The target is a Ras-associating domain-containing protein from Biomphalaria, and the sequence used may represent a single domain of it.

Target sequence: MADISRAEASKDGHIAARIIYPNGSQLKKQLPLVDRDGDDMTYGEIKKNLLAEQEPGLDPKSYYLVLIEENNCIMPDDAYIVDSLQQLLLKTPPTFTFQRK

Starting sequence of the 80-residue minibinder: QLNLARFLALSEAEQLEFLLRLSAADFKIFRNFVPSLQARWVAAFNSDLSASEKDRIKKRYNRAYRVYKRALRRRRAAAQ

A model of the two together, with the target as the first chain:
């Protein structure tokens, strides 16, 4: 099977995920793989954007973003979502929630 | 040879030169090492390892990521 470059895989730009917020809300979101400039998105940026949209009073630095299906694996702020696709996001859709630090 | 341990032992400049000299086929194979290093760092982050050991693994990943992206950018420019 021919390998698709990371740039070509991110051409569609998003991965579907279910997000469980600290207030208990569960929403389906399209998480970006790259930003508008073509730079790979970090989990820290994704966490910040998710909270700003739904719970803007919360400080992103007070929470870990965790992947539930992988035993609540903490996604470090400076790891990249595109580099996780093979290992962490094969299940459709992945579920992320927030864990207080 | 595509040996991750030898690659990680190289200086940053040597790593870049190594990646720039790979054939297109070998470069495609090597690009999968960066996600593997991230997986190791994510596993270490979630482990009981000391903060010092976690930082060492993170720094190794961050350097490999930077060098890989620089090599990718230069190889794309050369192909145009």
């Amino acid at each position: 099977m021919a390998d698709i470059s990371r740039a070509e895989a991110s051409k569609d730009g998003h991965i579907a995920a279910r997000i469980i917020y600290p207030n208990g809300s569960q929403l389906k979101k399209q998480l970006p793989l790259v930003d508008r400039d073509g730079d790979d998105m970090t989990y820290g940026e994704i966490k910040k954007n998710l909270l700003a949209e739904q719970e803007p009073g919360l400080d992103p630095k007070s929470y870990y973003l965790v992947l539930i299906e992988e035993n609540n694996c903490i996604m470090p702020d400076d790891a990249y979502i595109v580099d996780s696709l093979q290992q962490l996001l094969l299940k459709t859709p992945p579920t992320f929630t927030f864990q207080r630090k | 040879q595509l040996n991750l341990a030898r690659f990680l032992a190289l200086s940053e400049a040597e790593q870049l030169e190594f990646l720039l000299r790979l054939s297109a086929a070998d470069f495609k194979i090597f690009r999968n090492f960066v996600p593997s290093l991230q997986a190791r760092w994510v596993a270490a982050f979630n482990s009981d390892l000391s903060a010092s050991e976690k930082d060492r693994i993170k720094k190794r990943y961050n350097r490999a990521y930077r060098v890989y992206k620089r090599a990718l950018r230069r190889r794309r420019a050369a192909a145009q």

The site on the target ran from a strand bearing Cys73 and Ile74, through a loop containing Pro76, Asp78, Ala79 and Tyr80, into a helix bearing Asp83 and Ser84. It combined nonpolar surface and accessible backbone with acidic side chains, including Asp3 and Asp40 from elsewhere in the chain.

The starting binder met this surface with Gln38, Trp41, Val42, Phe45 and Asn46 on its third helix and Tyr65 on its fourth. Its Arg31, Lys58 and Lys69 formed salt bridges with target Asp3, Asp78 and Asp40, respectively. All structures and binding changes described here were predicted by computer, not measured in the lab. Each mutant was built on and compared with the best design up to that point, called the parent sequence.

## Trp41Arg

Trp41, on the binder's third helix, lay against Pro76, Asp78 and Ala79 of the target loop. After Trp41Arg, the predicted affinity for the target was far lower, and the mutant could not be placed reliably. Although arginine could in principle pair with an aspartate, this loop probably needed the broad packing surface of an aromatic ring. The starting design remained the parent sequence.

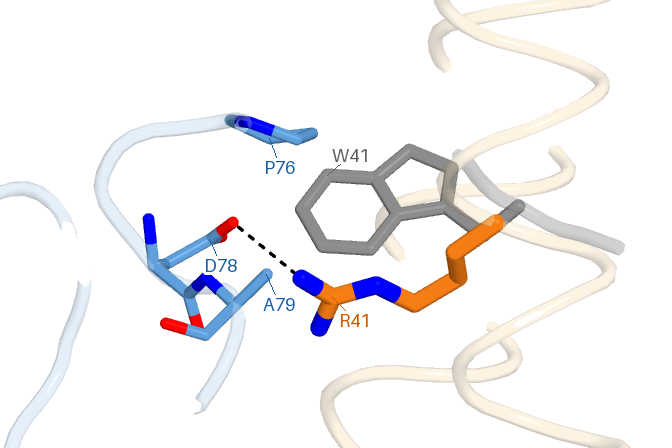
Trp41Arg near target Pro76, Asp78 and Ala79, with the old side chain in gray, the new one in orange and target residues in blue. Here and below, any dashes link polar atoms that lie close in one sampled model; a bond that most other predictions lack is treated as absent in the text.

## Val42Ile

The neighboring binder residue, Val42, rested on target Pro76. Against the target, the Val42Ile form was predicted to perform far better than the parent sequence, and it was carried forward. Isoleucine touched the same proline. Elsewhere, binder Tyr61 replaced Gln38 in packing against target Tyr80, and binder Phe45 left target Tyr64. The extra carbon may have improved the nonpolar fit, though the contacts did not explain so large a gain.

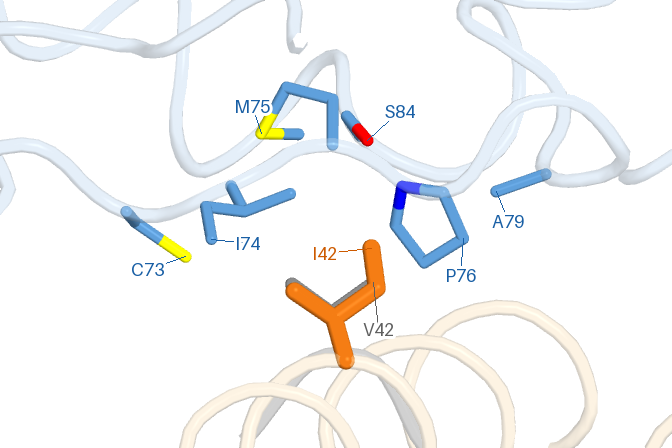
Val42Ile beside target Met75, Pro76 and Ala79.

## Pro35Asn/Asn46Thr/Arg76Asn

Binder Pro35 touched target Asp83, while binder Asn46 lay against target Cys73 and Ile74 and hydrogen-bonded to the latter's backbone. Binder Arg76 only grazed target Met1 and Asp3. Carrying Pro35Asn/Asn46Thr/Arg76Asn, the binder was predicted to bind far worse than the parent sequence. Its Asn35 kept the aspartate contact and Asn76 had no stable partner, while Thr46 retained only packing against target Ile74. The lost backbone bond was a plausible cause, but the mutations were not separated.

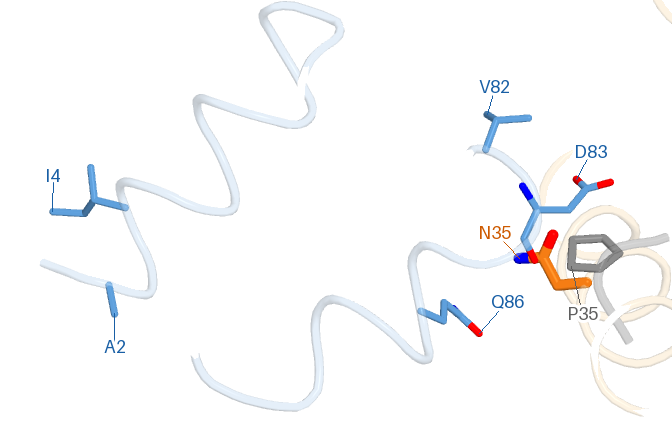
Pro35Asn near target Val82, Asp83 and Gln86.

## Ile42Met

Binder Ile42 sat against Pro76 in the target loop. Under Ile42Met, modelled binding to the target was much worse. Methionine also reached target Met75 and Ala79, but the binder shifted, its Trp41 losing target Asp78 and Ala79 and its Pro35 losing target Asp83. A flexible, unbranched side chain may have seated the helix less well than isoleucine, despite its wider reach.

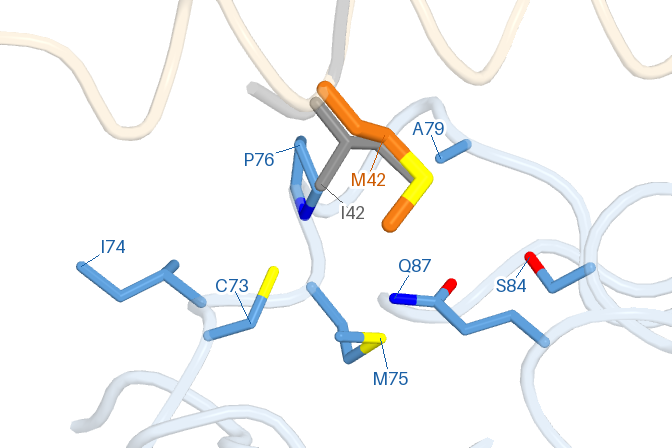
Ile42Met among target Met75, Pro76 and Ala79.

## Pro35Val/Phe45Ile/Tyr65Met

Binder Pro35 contacted target Asp83, and binder Phe45 covered target Ile74 and Pro76. On the binder's fourth helix, Tyr65 leaned on target Tyr80 and hydrogen-bonded to Asp40. When Pro35Val/Phe45Ile/Tyr65Met was introduced into the parent sequence, predicted binding was greatly weakened. The replacements kept their packing partners, but methionine did not preserve the hydrogen bond, and binder Lys58 lost its salt bridge to target Asp78. These polar losses may have mattered, although no single mutation could be blamed.

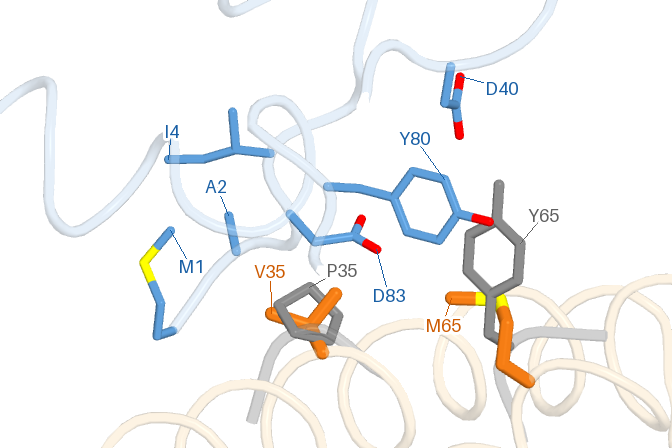
Tyr65Met and Pro35Val with target Asp40, Tyr80 and Asp83.

## Asn46Ser

Binder Asn46 met the target strand at Cys73 and Ile74, hydrogen-bonding to the Ile74 backbone. In mutant Asn46Ser, computed target binding was sharply diminished, and no dependable bound arrangement emerged. Serine can form hydrogen bonds but was probably too short to reach this backbone, consistent with the loss of that bond in the earlier threonine-containing mutant.

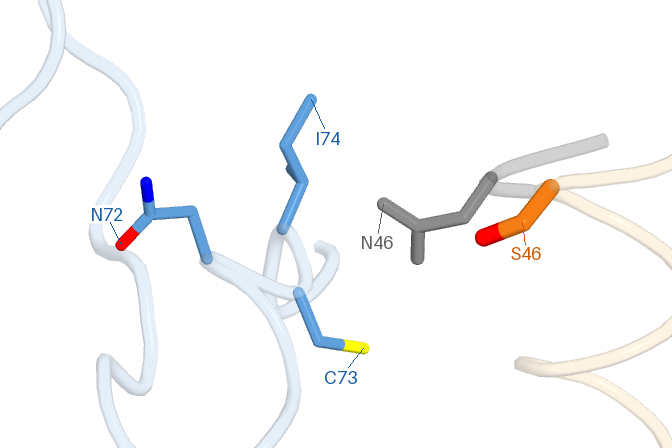
Asn46Ser overlaid on the parent's pose, beside target Asn72, Cys73 and Ile74.

## Tyr65His

Binder Tyr65 spanned target loop residues Asp40 and Tyr80, hydrogen-bonding to the former and packing against the latter. After Tyr65His, the predicted affinity was higher, and this mutant became the parent sequence. Histidine kept both interactions, packed against target Asp40 and added a hydrogen bond to Asp83. Binder Gln38 and Tyr61 gained bonds to the target backbone at Ser84 and Tyr80, respectively, although binder Trp41 lost target Asp78 and Ala79. A compact ring with two nitrogens probably suited the space between the aspartates.

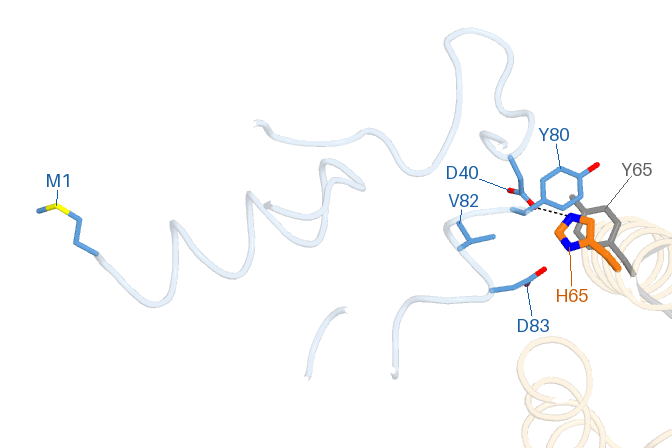
Tyr65His with target Asp40, Tyr80 and Asp83.

## Phe45Val/Asn62Leu/Lys69Arg

Binder Phe45 lay over target Ile74 and Pro76. On the binder's fourth helix, Asn62 brushed target Asp78 and Lys69 paired with target Asp40. The Phe45Val/Asn62Leu/Lys69Arg form was predicted to perform on a par with the parent sequence and was not kept. Valine preserved the nonpolar contacts, arginine preserved the salt bridge, and leucine skimmed target Asp78 and Tyr80. Conserved chemistry at binder positions 45 and 69 may explain the tolerance, though opposing effects could also have cancelled.

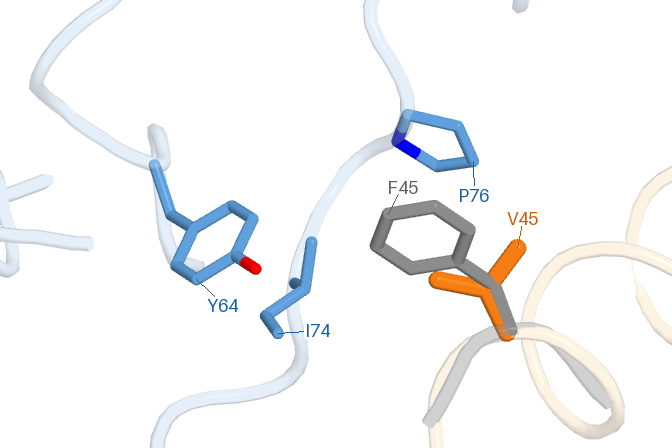
Phe45Val near target Tyr64, Ile74 and Pro76.

## Asn62Leu

Binder Asn62, in marginal contact with target Asp78, was next mutated alone. Carrying Asn62Leu, the binder was expected to bind worse than the parent sequence. Leucine again only grazed target Asp78 and Tyr80, while binder Gln38 lost its bond to the target Ser84 backbone and binder His65 stopped packing against target Asp40. The accompanying mutations in the preceding mutant had apparently offset this cost.

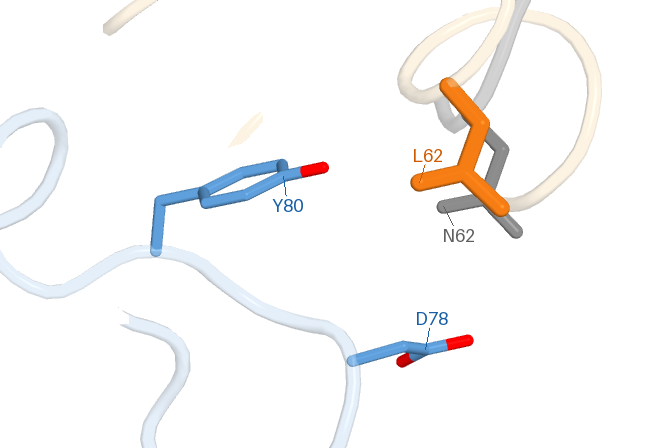
Asn62Leu beside target Asp78 and Tyr80.

## Lys28Glu

Lys28, on the binder's third helix, had no lasting contact with the target. Under Lys28Glu, predicted binding was essentially unaffected, and the parent sequence was retained. Glutamate found no partner either, so the position was probably too distant from the acidic site for a charge reversal to matter.

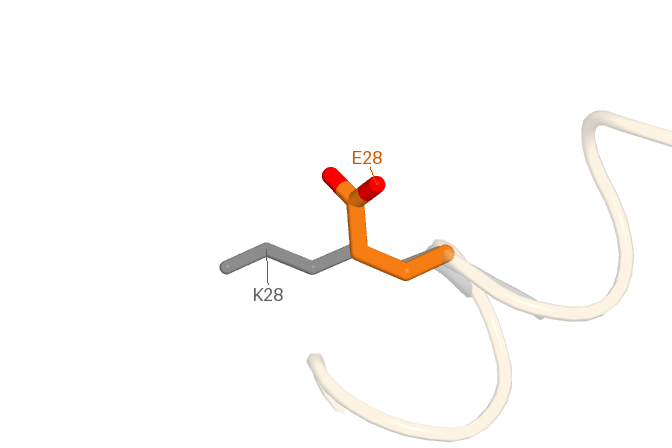
Lys28Glu, with the parent binder overlaid on the mutant's pose and no target residue near enough to draw.

## Ile42Phe

Binder Ile42 still rested on target Pro76. When Ile42Phe was introduced into the parent sequence, modelled binding was left essentially unchanged, and isoleucine stayed. The ring spread across target Tyr43, Cys73, Met75, Pro76 and Ala79. There was evidently room for bulk, but wider contact brought no advantage. The ring's rigidity may explain why it fared better than methionine, although that mutation was made in an earlier parent.

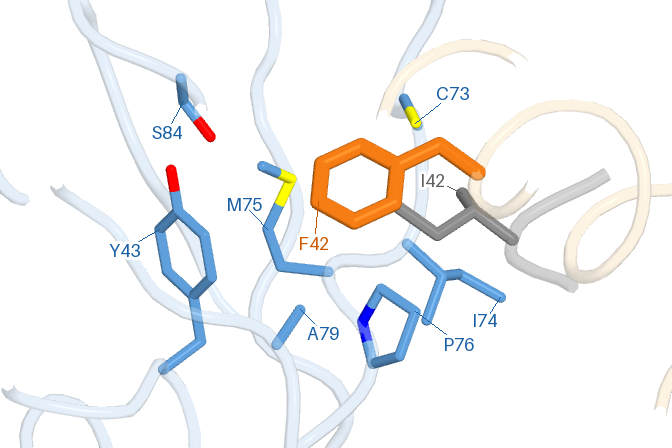
Ile42Phe among target Tyr43, Cys73, Met75, Pro76 and Ala79.

## Pro35His

Pro35, in the binder's third helix, lay against the target helix at Asp83. In mutant Pro35His, predicted target binding was diminished. Histidine kept that contact and hydrogen-bonded to the target Val82 backbone, but binder Gln38 and Tyr61 lost their respective backbone bonds to target Ser84 and Tyr80. Accommodating the larger residue seems to have disturbed more useful interactions nearby.

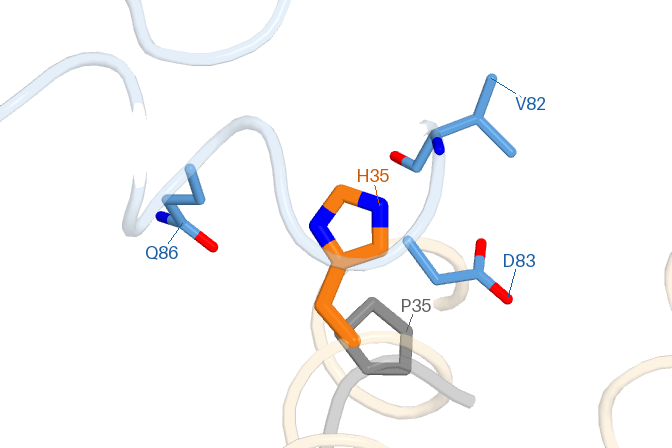
Pro35His beside target Val82, Asp83 and Gln86.

## Asn32Gln

Binder Asn32 sat at the edge of the interface, just reaching target Gln86. After Asn32Gln, the computed affinity was lower. The longer amide brushed target Met1 instead, and binder Gln38 and Tyr61 lost the same backbone bonds as with Pro35His. Those losses may account for the decline, but it was unclear how such a peripheral change produced them.

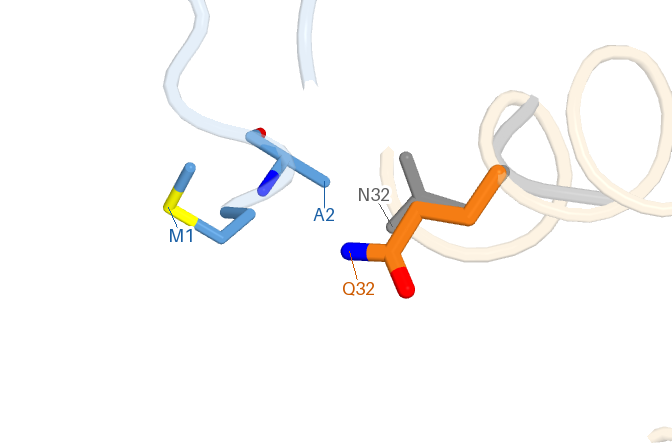
Asn32Gln near target Met1 and Ala2, with the parent binder overlaid on the mutant's pose.

## Pro35Ile

Binder Pro35 presented its compact ring to target Asp83. Against the target, the Pro35Ile form was predicted to perform worse than the parent sequence. Isoleucine touched target Asp83 and Gln86, and binder Arg31 gained a salt bridge to that aspartate. However, binder Gln38 and Tyr61 again lost their backbone bonds to target Ser84 and Tyr80, suggesting that proline helped maintain the geometry these bonds required.

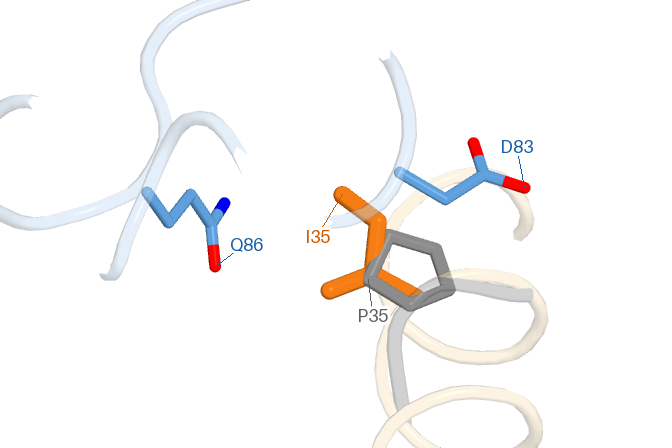
Pro35Ile next to target Asp83 and Gln86.

## Gln38Tyr/Phe45Asp/Tyr61Asp

Binder Gln38 and Tyr61 both packed against target Ala79 and Asp83 and hydrogen-bonded to the Tyr80 backbone, while binder Phe45 covered target Ile74 and Pro76. Carrying Gln38Tyr/Phe45Asp/Tyr61Asp, the binder was predicted to bind far worse than the parent sequence, and its position on the target became uncertain. Disrupted hydrogen bonds, lost nonpolar cover and repulsion from the acidic surface could each have contributed.

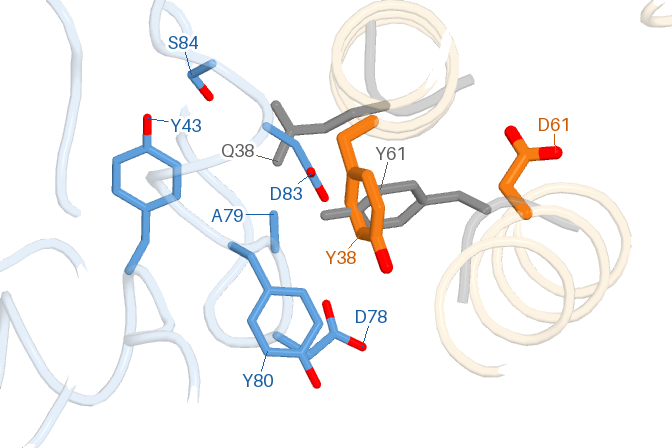
Gln38Tyr and Tyr61Asp overlaid on the parent's pose, with target Ala79, Tyr80, Asp83 and Ser84.

## Asn32Asp/Gln38Lys/Lys69Leu

Binder Asn32 grazed target Gln86, binder Gln38 hydrogen-bonded to target Tyr80 and Ser84, and binder Lys69 paired with target Asp40. Under Asn32Asp/Gln38Lys/Lys69Leu, predicted binding was much worse, with no trustworthy model of the complex. Lysine cannot both donate and accept hydrogen bonds as glutamine does, and leucine cannot form a salt bridge. Either defect, or the added acid, may have been responsible.

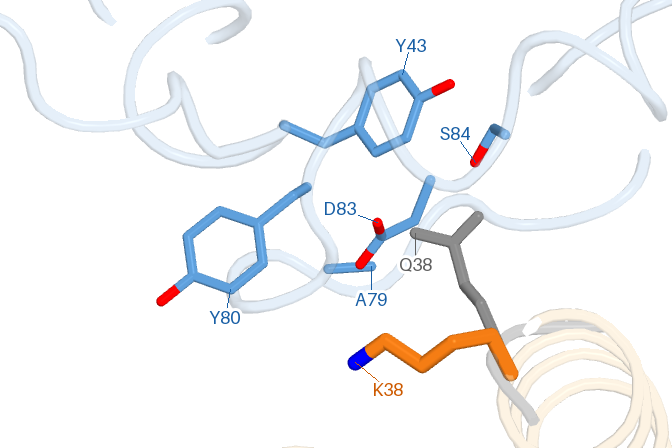
Gln38Lys among target Ala79, Tyr80, Asp83 and Ser84.

## Ser36Glu/Trp41Tyr/Asn62Leu

In the parent sequence, Ser36 had no regular partner, Trp41 packed only against target Pro76, and Asn62 lightly touched target Asp78. When Ser36Glu/Trp41Tyr/Asn62Leu was introduced, predicted binding was improved, and all three mutations were carried forward. Binder Tyr41 covered target Pro76, Asp78 and Ala79 and hydrogen-bonded to Asp78. Binder Leu62 now packed against that aspartate, while Glu36 remained free. An aromatic ring with a hydroxyl plausibly suited this partly acidic loop, but its effect was not isolated, and leucine, unfavorable alone, may have behaved differently beside it.

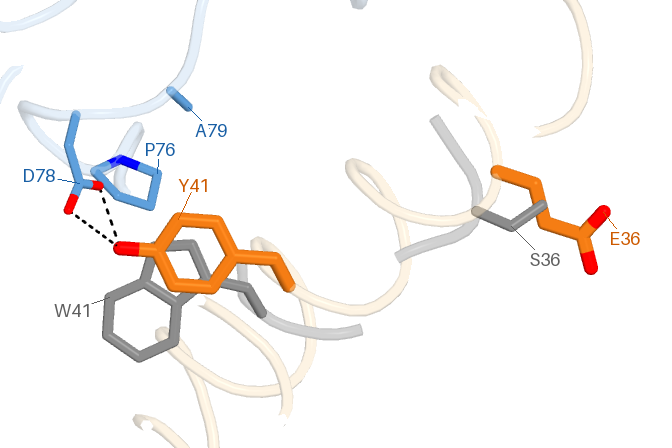
Trp41Tyr and Ser36Glu, shown with target Pro76, Asp78 and Ala79.

## Asn32Glu/Val34Asn/Phe45Glu

Along the binder's third helix, Asn32 skimmed target Asp3 and Gln86, Val34 touched target Asp83, and Phe45 covered target Ile74 and Pro76. In mutant Asn32Glu/Val34Asn/Phe45Glu, computed target binding was diminished. Binder Glu32 approached the like-charged target Asp3, binder Asn34 scarcely reached target Asp83, and binder Glu45 lost target Ile74. Binder Tyr41 also released target Asp78. Repulsion and poorer nonpolar packing were both plausible causes.

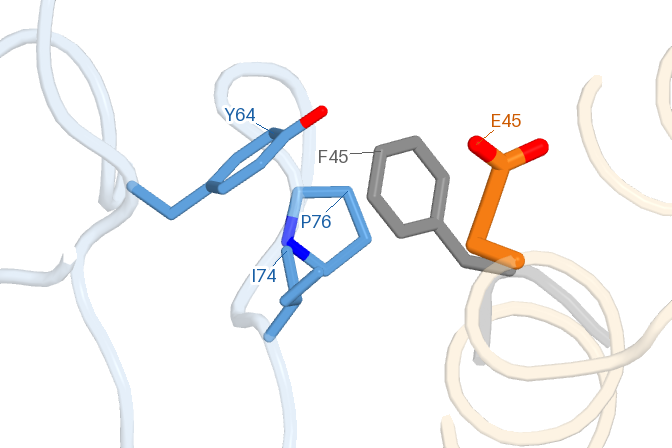
Phe45Glu near target Tyr64, Ile74 and Pro76.

## What the target wants from a binder

The best design was Ser36Glu/Trp41Tyr/Val42Ile/Asn62Leu/Tyr65His, which was predicted to bind far better than the starting sequence, with a confidently modelled interface.

Final sequence: QLNLARFLALSEAEQLEFLLRLSAADFKIFRNFVPELQARYIAAFNSDLSASEKDRIKKRYLRAHRVYKRALRRRRAAAQ

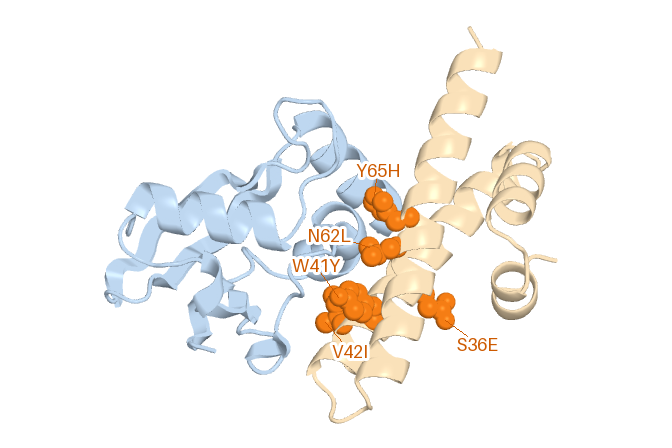
The whole final complex, with the target in pale blue, the binder in pale orange and side chains that differ from the start as orange spheres.

The predictions favored nonpolar cover over target Ile74, Pro76 and Ala79. On the binder, this meant an aromatic residue at 41, isoleucine or phenylalanine at 42, and a hydrophobic residue at 45, where valine was tolerated in one combination.

Around that patch, they favored well-placed hydrogen bonds: binder Asn46 to the target strand, binder Gln38 and Tyr61 to the target backbone at Tyr80, with the glutamine also reaching Ser84, and binder His65 to target Asp40 and Asp83. The best design also kept positive charges at binder positions 31, 58 and 69, opposite target Asp3, Asp78 and Asp40.

The binder substitutions to avoid were arginine at 41, methionine at 42, serine at 46, glutamine at 32, leucine at 62 on its own, and the tested replacements of Pro35. Acidic residues facing the site also appeared unfavorable, although they were tried only in combinations. Overall, the predictions favored preserving the hydrogen bonds to the target backbone over adding contacts at the rim.